The target is the hydrogenase maturation factor HypA from the PVC group: MHELSLMNNLLTDAIAAANGAPLRALKVRVGPLSGVVIESLQFAFDALTPGTPAEGARLDIEETAPLFHCPHCQTSYTTPVGNYQCPACLATDGELRGGCELDLISIEVPDHV

The starting antibody Fv, with its heavy chain (HC) and light chain (LC) each numbered sequentially, is: VH: QVQLVQSGAEVKKPGASVKVSCKASGYTFDDYYIHWVRQAPGQGLEWMGYIRPYNGYTKYAQNFQDRVTMTRDTSISTAYMELSRLRSDDTAVYYCARNDYRKKNVNLPYYWGQGTTVTVSS VL: DIVMSQSPSSLSASVGDRVTITCKSSQSLFHLLLQKNLLAWYQQKPGKSPKLLIYWASTRESGVPDRFSGSGSGTDFTLTISSLQPEDFATYYCQQTSSGATFGQGTKLEIK

Modelled complex:
């Protein structure tokens, strides 16, 4: 589905970056507001990797938190999902500035000496 | 150059287990997969499974899932295949084989060991 | 597991003949990400380990003569030897590389 297409793109980039080397791991950053279901992303990874250089690779998913800007304190803050309060003034009208990530952060490959 | 040297021939009775070793040299052992493939006398090739030495991950063919165990010792660059509850139809030559990443496929056995004959008879 | 079926089980032919060997898989071998059919062909002579001829259904391995060609897609594949040479009498295997590495039962090519 949607996560299958997203994982196809992530894996294509990871395999290209590995330049034919086998992948040991991928690290992907996912924001809670990206619309991505983590379990479906993992399922897509498991469906697409067999038969590729990424077969047997570990998928590491780093979940981010929403990034807000407090208009009252003029500061940026992060909070757990479901808690949007500014930690300084406890206001709940913070402006969303991040949390929509879907990024390939790194890959791990063998040492080719 | 890549070399896979297997342990010697074995004669076993039905119900026993056998453990075949495969010592790798000429490359970085952790970087490649080791497949195990057997061939009964006058018969075709039968894939048993593979191990990824880097992390010990295994995948077994369904027919062997409940009887085979593949392990490795990275300190001596050696893979092992153990087959339990042996039957007379397990008599075969057992090969280890390494993949070649230039084909962009981990499931493609390319460099083969010399084979280990296992005979199961009463 | 993906089941591989080869046809014929054996074949007699003369030097110079054109021969074809077919292979069917229980599932499509086309990989969406790689845009390749994950099928290989091997040659095995008595007392020797298998030798790779073709991968990705149609790509010849380095050093394999032009007379060997692979074709097909999805579930149906063919190995063709366009003009048999004396060294080509052997057993041939197809192998899926999509999920594990299962082989067909083999085709023994004998001299007539």
């Amino acid at each position: 589905m949607h996560e299958l297409s997203l994982m196809n793109n992530l894996l294509t980039d990871a395999i290209a970056a590995a330049n034919g080397a086998p992948l040991r791991a991928l690290k992907v950053r996912v924001g809670p507001l990206s619309g991505v279901v983590i379990e479906s992303l993992q399922f897509a990874f498991d469906a697409l990797t067999p038969g590729t250089p990424a077969e047997g690779a570990r998928l590491d998913i780093e979940e981010t938190a929403p990034l807000f800007h407090c208009p009252h304190c003029q500061t940026s803050y992060t909070t757990p999902v479901g808690n949007y309060q500014c930690p300084a003034c406890l206001a709940t009208d913070g402006e969303l500035r991040g949390g929509c990530e879907l990024d390939l952060i790194s890959i791990e490959v063998p040492d080719h000496v | 150059q890549v070399q896979l040297v297997q342990s010697g021939a074995e004669v076993k009775k039905p119900g026993a287990s056998v453990k075949v070793s495969c010592k790798a040299s000429g490359y970085t052992f952790d970087d490649y997969y080791i497949h195990w493939v057997r061939q009964a006398p006058g018969q075709g090739l039968e894939w048993m499974g593979y191990i990824r030495p880097y992390n010990g991950y295994t995948k077994y063919a369904q027919n062997f899932q409940d009887r085979v165990t593949m392990t490795r010792d990275t300190s001596i660059s050696t893979a092992y295949m153990e087959l339990s509850r042996l039957r007379s139809d397990d008599t075969a030559v057992y090969y280890c084989a390494r993949n070649d990443y230039r084909k962009k496929n981990v499931n493609l056995p390319y460099y083969w060991g010399q084979g280990t004959t296992v005979t199961v008879s009463s | 597991d993906i089941v591989m079926s080869q046809s014929p089980s054996s074949l007699s032919a003369s030097v110079g003949d054109r021969v074809t060997i077919t292979c069917k898989s229980s599932q499509s071998l086309f990989h969406l990400l790689l845009q390749k059919n994950l099928l290989a062909w091997y040659q095995q002579k008595p007392g020797k380990s298998p030798k790779l001829l073709i991968y990705w259904a149609s790509t010849r391995e380095s050093g394999v003569p032009d007379r060997f060609s692979g074709s097909g897609s999805g579930t149906d594949f063919t190995l063709t030897i366009s003009s048999l040479q004396p060294e080509d009498f052997a057993t041939y295997y197809c192998q899926q590389t999509s999920s594990g590495a299962t082989f067909g039962q083999g085709t023994k090519l004998e001299i007539k």

Every structure and every verdict on binding here comes from a computed prediction of the interface, not from a measurement.

What happens when LC S98D puts an aspartate into CDR-L3? The predicted effect is strongly negative. The serine only grazes target P50 and G51, and with aspartate the antibody cannot be placed reliably on the target. Neither target residue offers a positive charge, so a plausible reading is that the carboxylate would give up water without finding a partner. The starting design remains the incumbent, the best design so far.

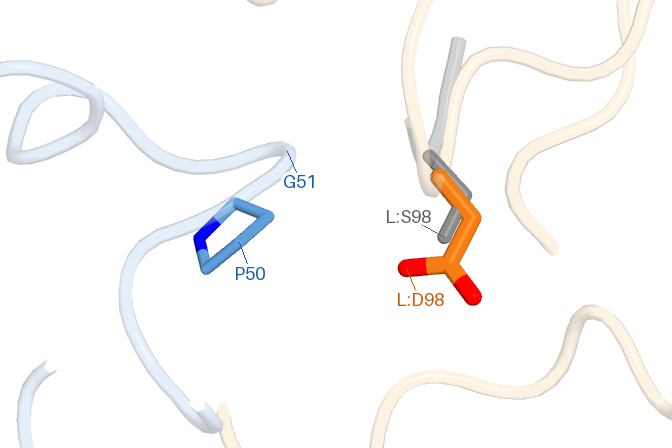
LC S98D is shown near target P50 and G51, with the old side chain gray, the new one orange and the target's residues blue. In every panel, a dashed line is a polar contact in that particular model; a bond that most other predictions lack is treated as absent in the text.

How does a much larger side chain fare in CDR-H1, as in HC T28W? This substitution is predicted to strengthen binding. The threonine has no consistent contact with the target, whereas the tryptophan rests against target H112, and HC Y101 also picks up target V113. The broad indole ring probably spans a gap that threonine cannot, reaching the target's C-terminal tail. This mutant becomes the incumbent.

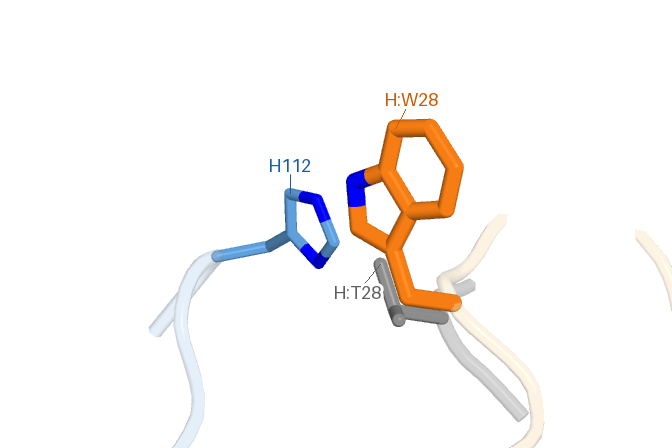
HC T28W is shown beside target H112.

Does it matter where a side chain branches, as in LC L38I in CDR-L1? It does, and the predicted effect is negative. Leucine lies against target G51, while isoleucine finds no lasting contact, and LC L33 loses its packing against target N8. The two isomers are similarly hydrophobic, so shape is the likely cause: isoleucine carries its bulk nearer the backbone and may not meet the glycine as well. Leucine stays.

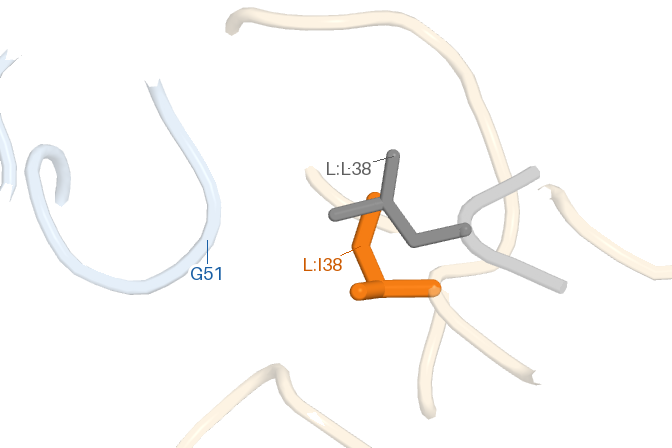
LC L38I is shown with target G51.

What about trading an aromatic ring for a small branched group, with HC Y101V in CDR-H3? Predicted binding is about the same. The tyrosine touches target G20, P22 and V113, and valine keeps P22 and V113 while giving up G20. The ring and its reach to G20 therefore seem to bring little net benefit. The incumbent is retained.

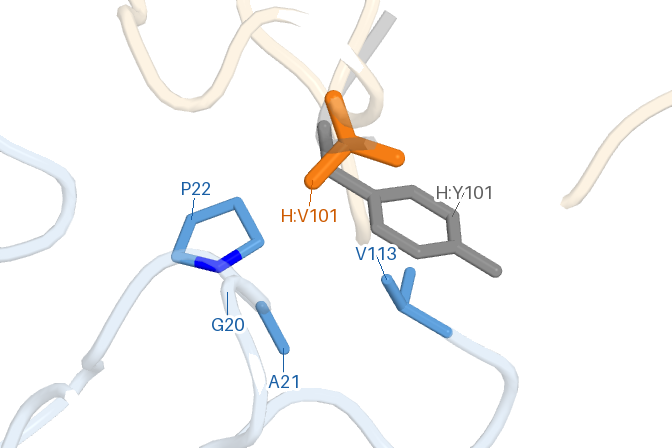
HC Y101V is shown among target G20, A21, P22 and V113.

Can one positive residue stand in for another, as in HC R52K in CDR-H2? The swap is predicted to weaken binding. Arginine hydrogen-bonds to the backbone of target L23 and G56, despite lying near the like charge of target R24. Lysine keeps only the G56 bond, and new packing between HC N105 and target G51 does not make up the difference. Arginine's wide guanidinium group can presumably bridge backbone sites that a lone amino group cannot, and R52 is kept.

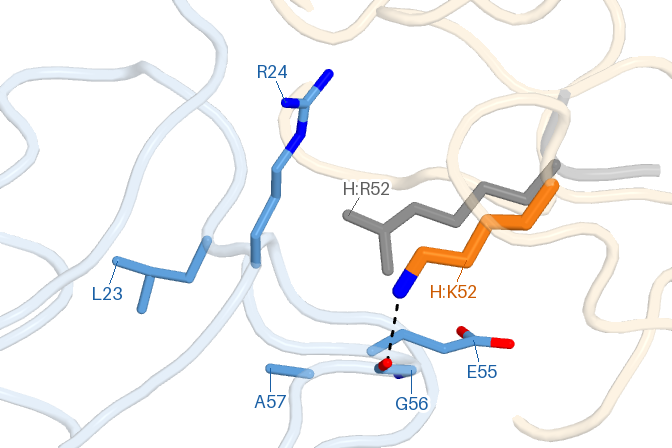
HC R52K is shown with target L23, R24, E55, G56 and A57.

What does tryptophan do a little further along CDR-H1, in HC D31W? Here the predicted effect is strongly negative, and the mutant is dropped. The aspartate forms a salt bridge with target R24 and sits against target P110 and V113. No dependable binding arrangement emerges with tryptophan, so there are no new contacts to interpret. Losing the charge pair is a likely cause, perhaps compounded by the added bulk.

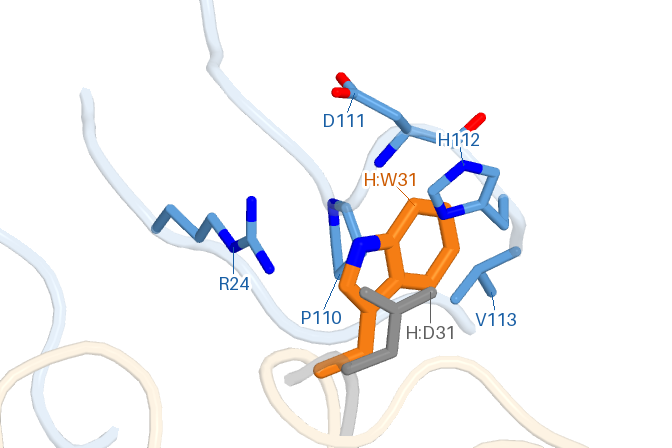
HC D31W is laid onto the earlier design's pose, with target R24 and P110 through V113.

Suppose LC L33E replaces a CDR-L1 leucine with glutamate: what follows? Binding is predicted to weaken sharply. The leucine nestles against N8, L11 and I15 on a target helix, and the glutamate mutant yields no trustworthy model of the complex. That largely nonpolar patch would probably repay little of the cost of stripping water from a carboxylate. The incumbent keeps its leucine.

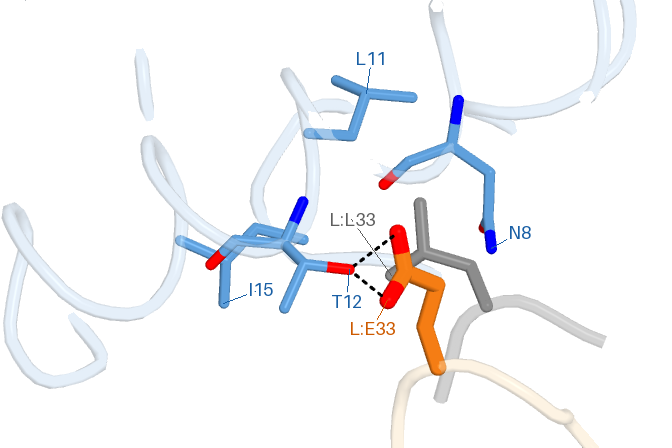
LC L33E is shown against target N8, L11, T12 and I15.

How does the interface respond to HC Y33N in CDR-H1? The predicted effect is roughly neutral. Tyrosine hydrogen-bonds to the backbone of target E55, and the shorter asparagine makes no persistent contact. Elsewhere, however, HC R52 bonds to that same backbone and is no longer close to the charge of target R24. HC D31 also gains a hydrogen bond to target H112, and HC Y54 one to the backbone of target R24. These adjustments may offset the loss, but the substitution is not carried forward.

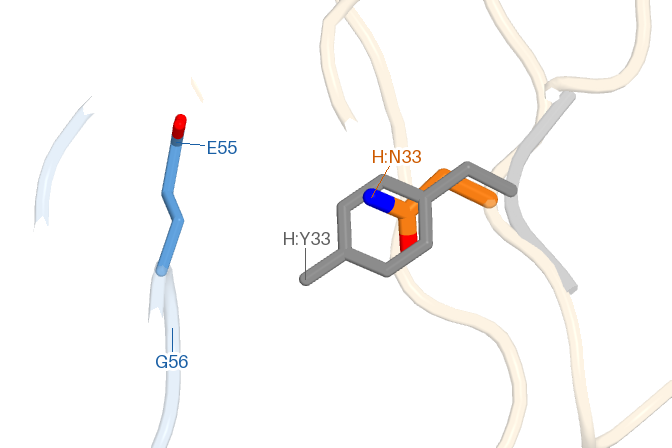
HC Y33N is shown next to target E55 and G56.

What comes of making CDR-H3 more hydrophobic with HC N105L? Predicted binding hardly moves. Asparagine only brushes target G51, and leucine does the same. A nonpolar side chain generally helps when it is buried, and this position seems to offer little burial. The incumbent stands.

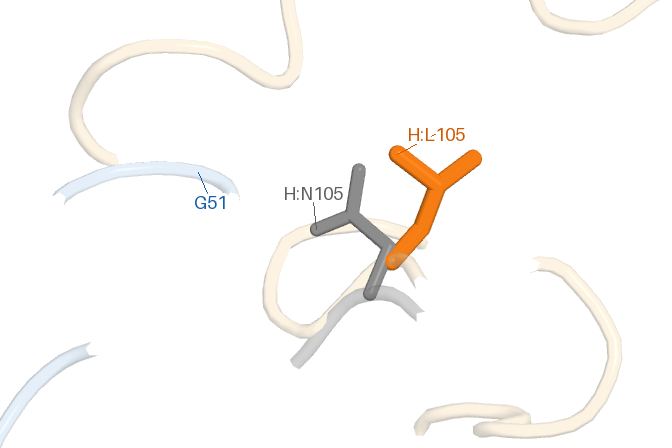
HC N105L is shown near target G51.

And if a small polar residue replaces the CDR-H3 tyrosine, in HC Y101N? The predicted effect is positive. The tyrosine's packing against target G20, P22 and V113 disappears, and asparagine has no steady partner in this model. Meanwhile HC D31 exchanges its contact with target V113 for a hydrogen bond to target H112. The contacts do not really explain the gain, and smaller size alone cannot, since valine here is neutral. This mutant, carrying HC W28 and N101, is the new incumbent.

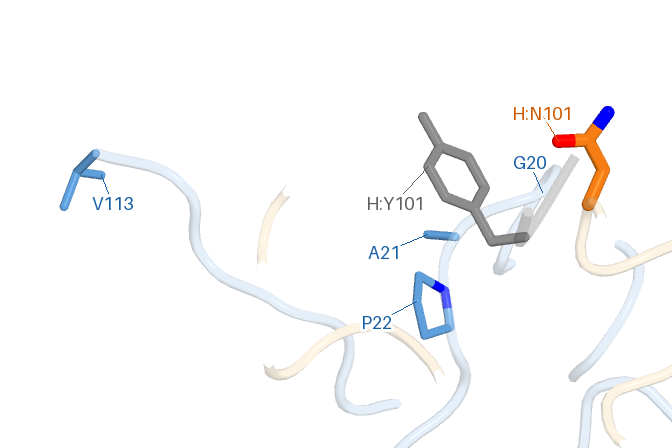
HC Y101N is shown with target G20, A21, P22 and V113.

What does removing a positive charge from CDR-H3 do, as in HC K104Q? It leaves predicted binding essentially unchanged. The lysine has no regular contact, while glutamine settles against target G20 and P53. HC R52 gains a hydrogen bond to the backbone of target P22, but HC Y54 loses its bond to target E108. Gains and losses may simply cancel, and lysine remains.

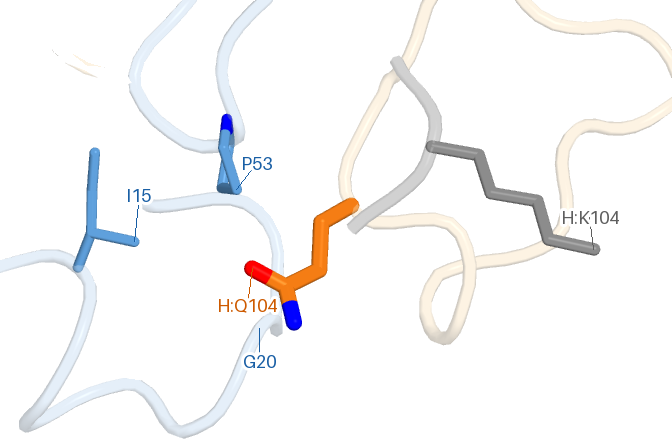
HC K104Q is shown with target I15, G20 and P53.

How does a ring bearing a hydroxyl compare with aspartate, in HC D31Y? It is predicted to weaken binding greatly. In the incumbent, the aspartate pairs with target R24, hydrogen-bonds to target H112 and touches target P22 and P110. Tyrosine packs against target A21, P22 and H112 but makes neither polar interaction. The bond from HC Y54 to target E108 and the contact of LC L38 with target G51 also go, and new contacts from HC R52, Y54 and N101 do not compensate. Both aromatic substitutions remove the acid and add bulk, which suggests that this site needs a compact negative group. Aspartate is retained.

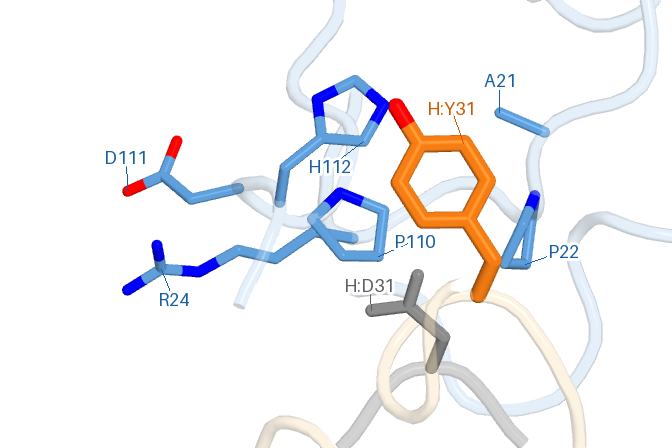
HC D31Y is shown among target A21, P22, R24, P110, D111 and H112.

What if one small polar residue replaces another in CDR-H3, with HC N105T? The predicted effect is neutral. In the current incumbent, asparagine both touches target G51 and hydrogen-bonds to its backbone, and threonine preserves the bond. HC D31 and LC S98 add bonds to the backbone of target H112 and G51, respectively, without evident benefit. An amide and a hydroxyl apparently serve about equally well, so the incumbent is unchanged.

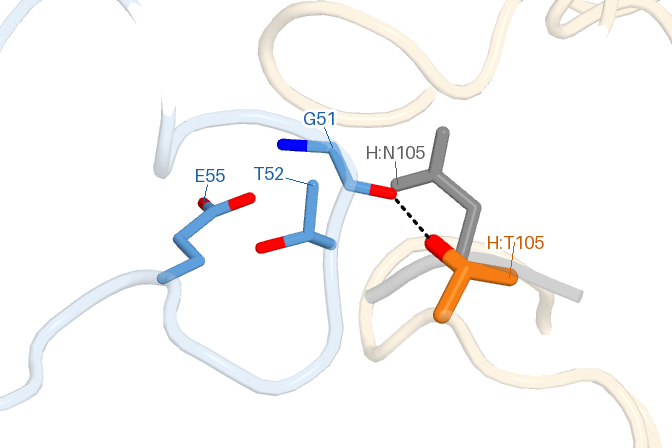
HC N105T is shown beside target G51, T52 and E55.

Where does shrinking a CDR-L1 histidine lead, in LC H31S? The substitution is predicted to strengthen binding. Histidine hydrogen-bonds to the backbone of target L48 and P50 and leans on target T52, whereas serine scarcely reaches T52. Other residues gain, though: LC L33 adds packing against target I15 and T52, and the backbone of LC S98 bonds to that of target G51. HC D31 loses its bond to target H112. The smaller side chain may let the light chain settle more snugly, outweighing the lost bonds. Serine joins HC W28 and N101 in the incumbent.

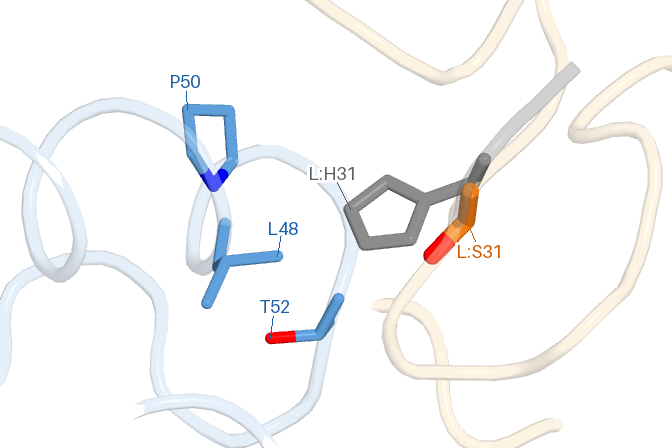
LC H31S is shown with target L48, P50 and T52.

What results when HC Y50K brings a positive charge into CDR-H2? Predicted binding stays about level. Tyrosine packs against target E55 and hydrogen-bonds to it, and lysine forms a salt bridge with it instead. HC D31 and V106 gain contacts with target H112 and G51, respectively, while HC D30, K104 and N105 lose theirs with target R24, G20 and G51. The charge pair may be worth only what it displaces, once the cost of shedding water is paid. Tyrosine stays.

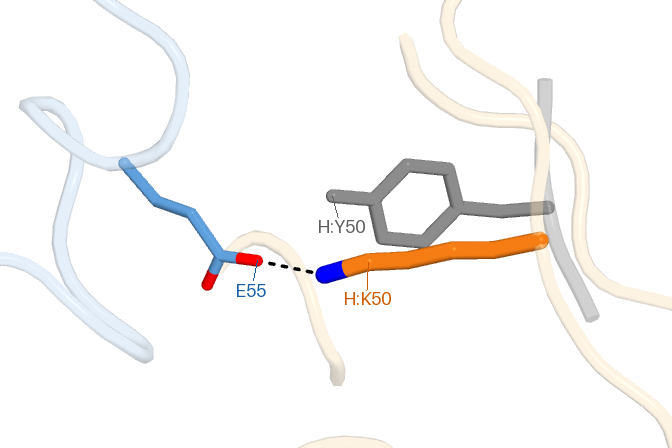
HC Y50K is shown facing target E55.

How does HC K104Q behave now that LC S31 is in place? Again the predicted effect is negligible. This time lysine already lies against target G20 and P53, and glutamine does likewise. HC D31 regains its hydrogen bond to target H112 and LC L34 meets target P53, with no clear payoff. The packing probably depends on the hydrocarbon stem that both side chains share, more than on the charge. The mutant is not adopted.

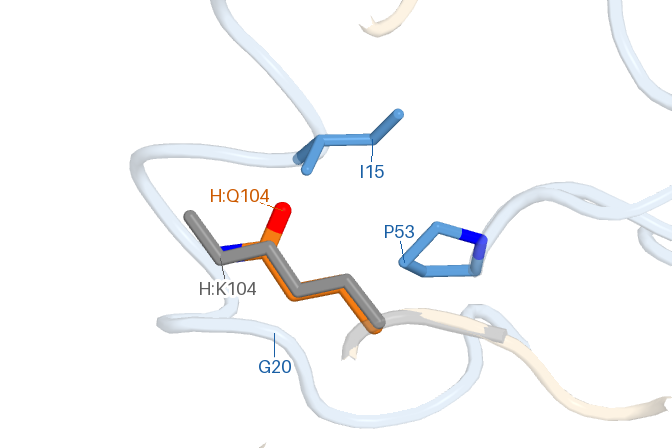
HC K104Q is shown in the LC S31 background, with target I15, G20 and P53.

The best design overall carries HC T28W, HC Y101N and LC H31S, has a confidently modelled interface, and is predicted to bind far more strongly than the start: VH: QVQLVQSGAEVKKPGASVKVSCKASGYWFDDYYIHWVRQAPGQGLEWMGYIRPYNGYTKYAQNFQDRVTMTRDTSISTAYMELSRLRSDDTAVYYCARNDNRKKNVNLPYYWGQGTTVTVSS VL: DIVMSQSPSSLSASVGDRVTITCKSSQSLFSLLLQKNLLAWYQQKPGKSPKLLIYWASTRESGVPDRFSGSGSGTDFTLTISSLQPEDFATYYCQQTSSGATFGQGTKLEIK

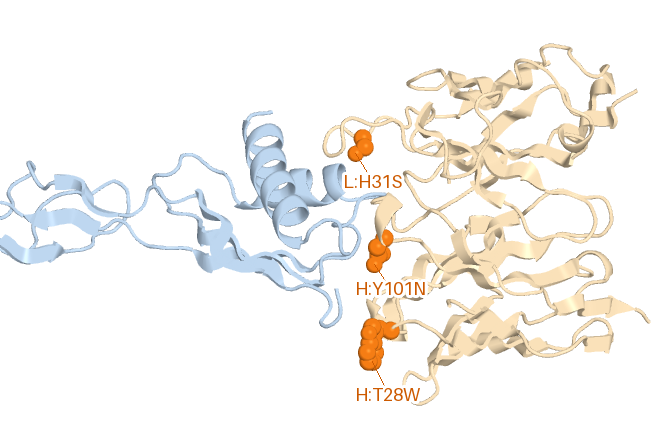
The whole final complex is shown with the target pale blue, the binder pale orange and the side chains that differ from the start as orange spheres.

So what does HypA want from a binder? On the heavy chain, the predictions favor specific polar partners: a compact acid at HC 31 for target R24, and arginine at HC 52 for the backbone around target L23. They also favor a large aromatic at HC 28 that reaches target H112. Target E55 is surrounded by HC Y33, Y50, V106 and N107, although asparagine at HC 33 or lysine at HC 50 is tolerated.

On the light chain, the predictions favor close nonpolar packing, with leucine at LC 33 against the target helix bearing L11 and I15, and leucine at LC 38 against target G51. Serine at LC 31 and asparagine at HC 101 are preferred to the original rings despite touching the target less, while the substitutions tried at HC 104 and 105 make little difference. The predictions argue against acids at LC 33 and LC 98, against aromatics at HC 31, and against assuming that a close chemical relative can replace HC R52 or LC L38.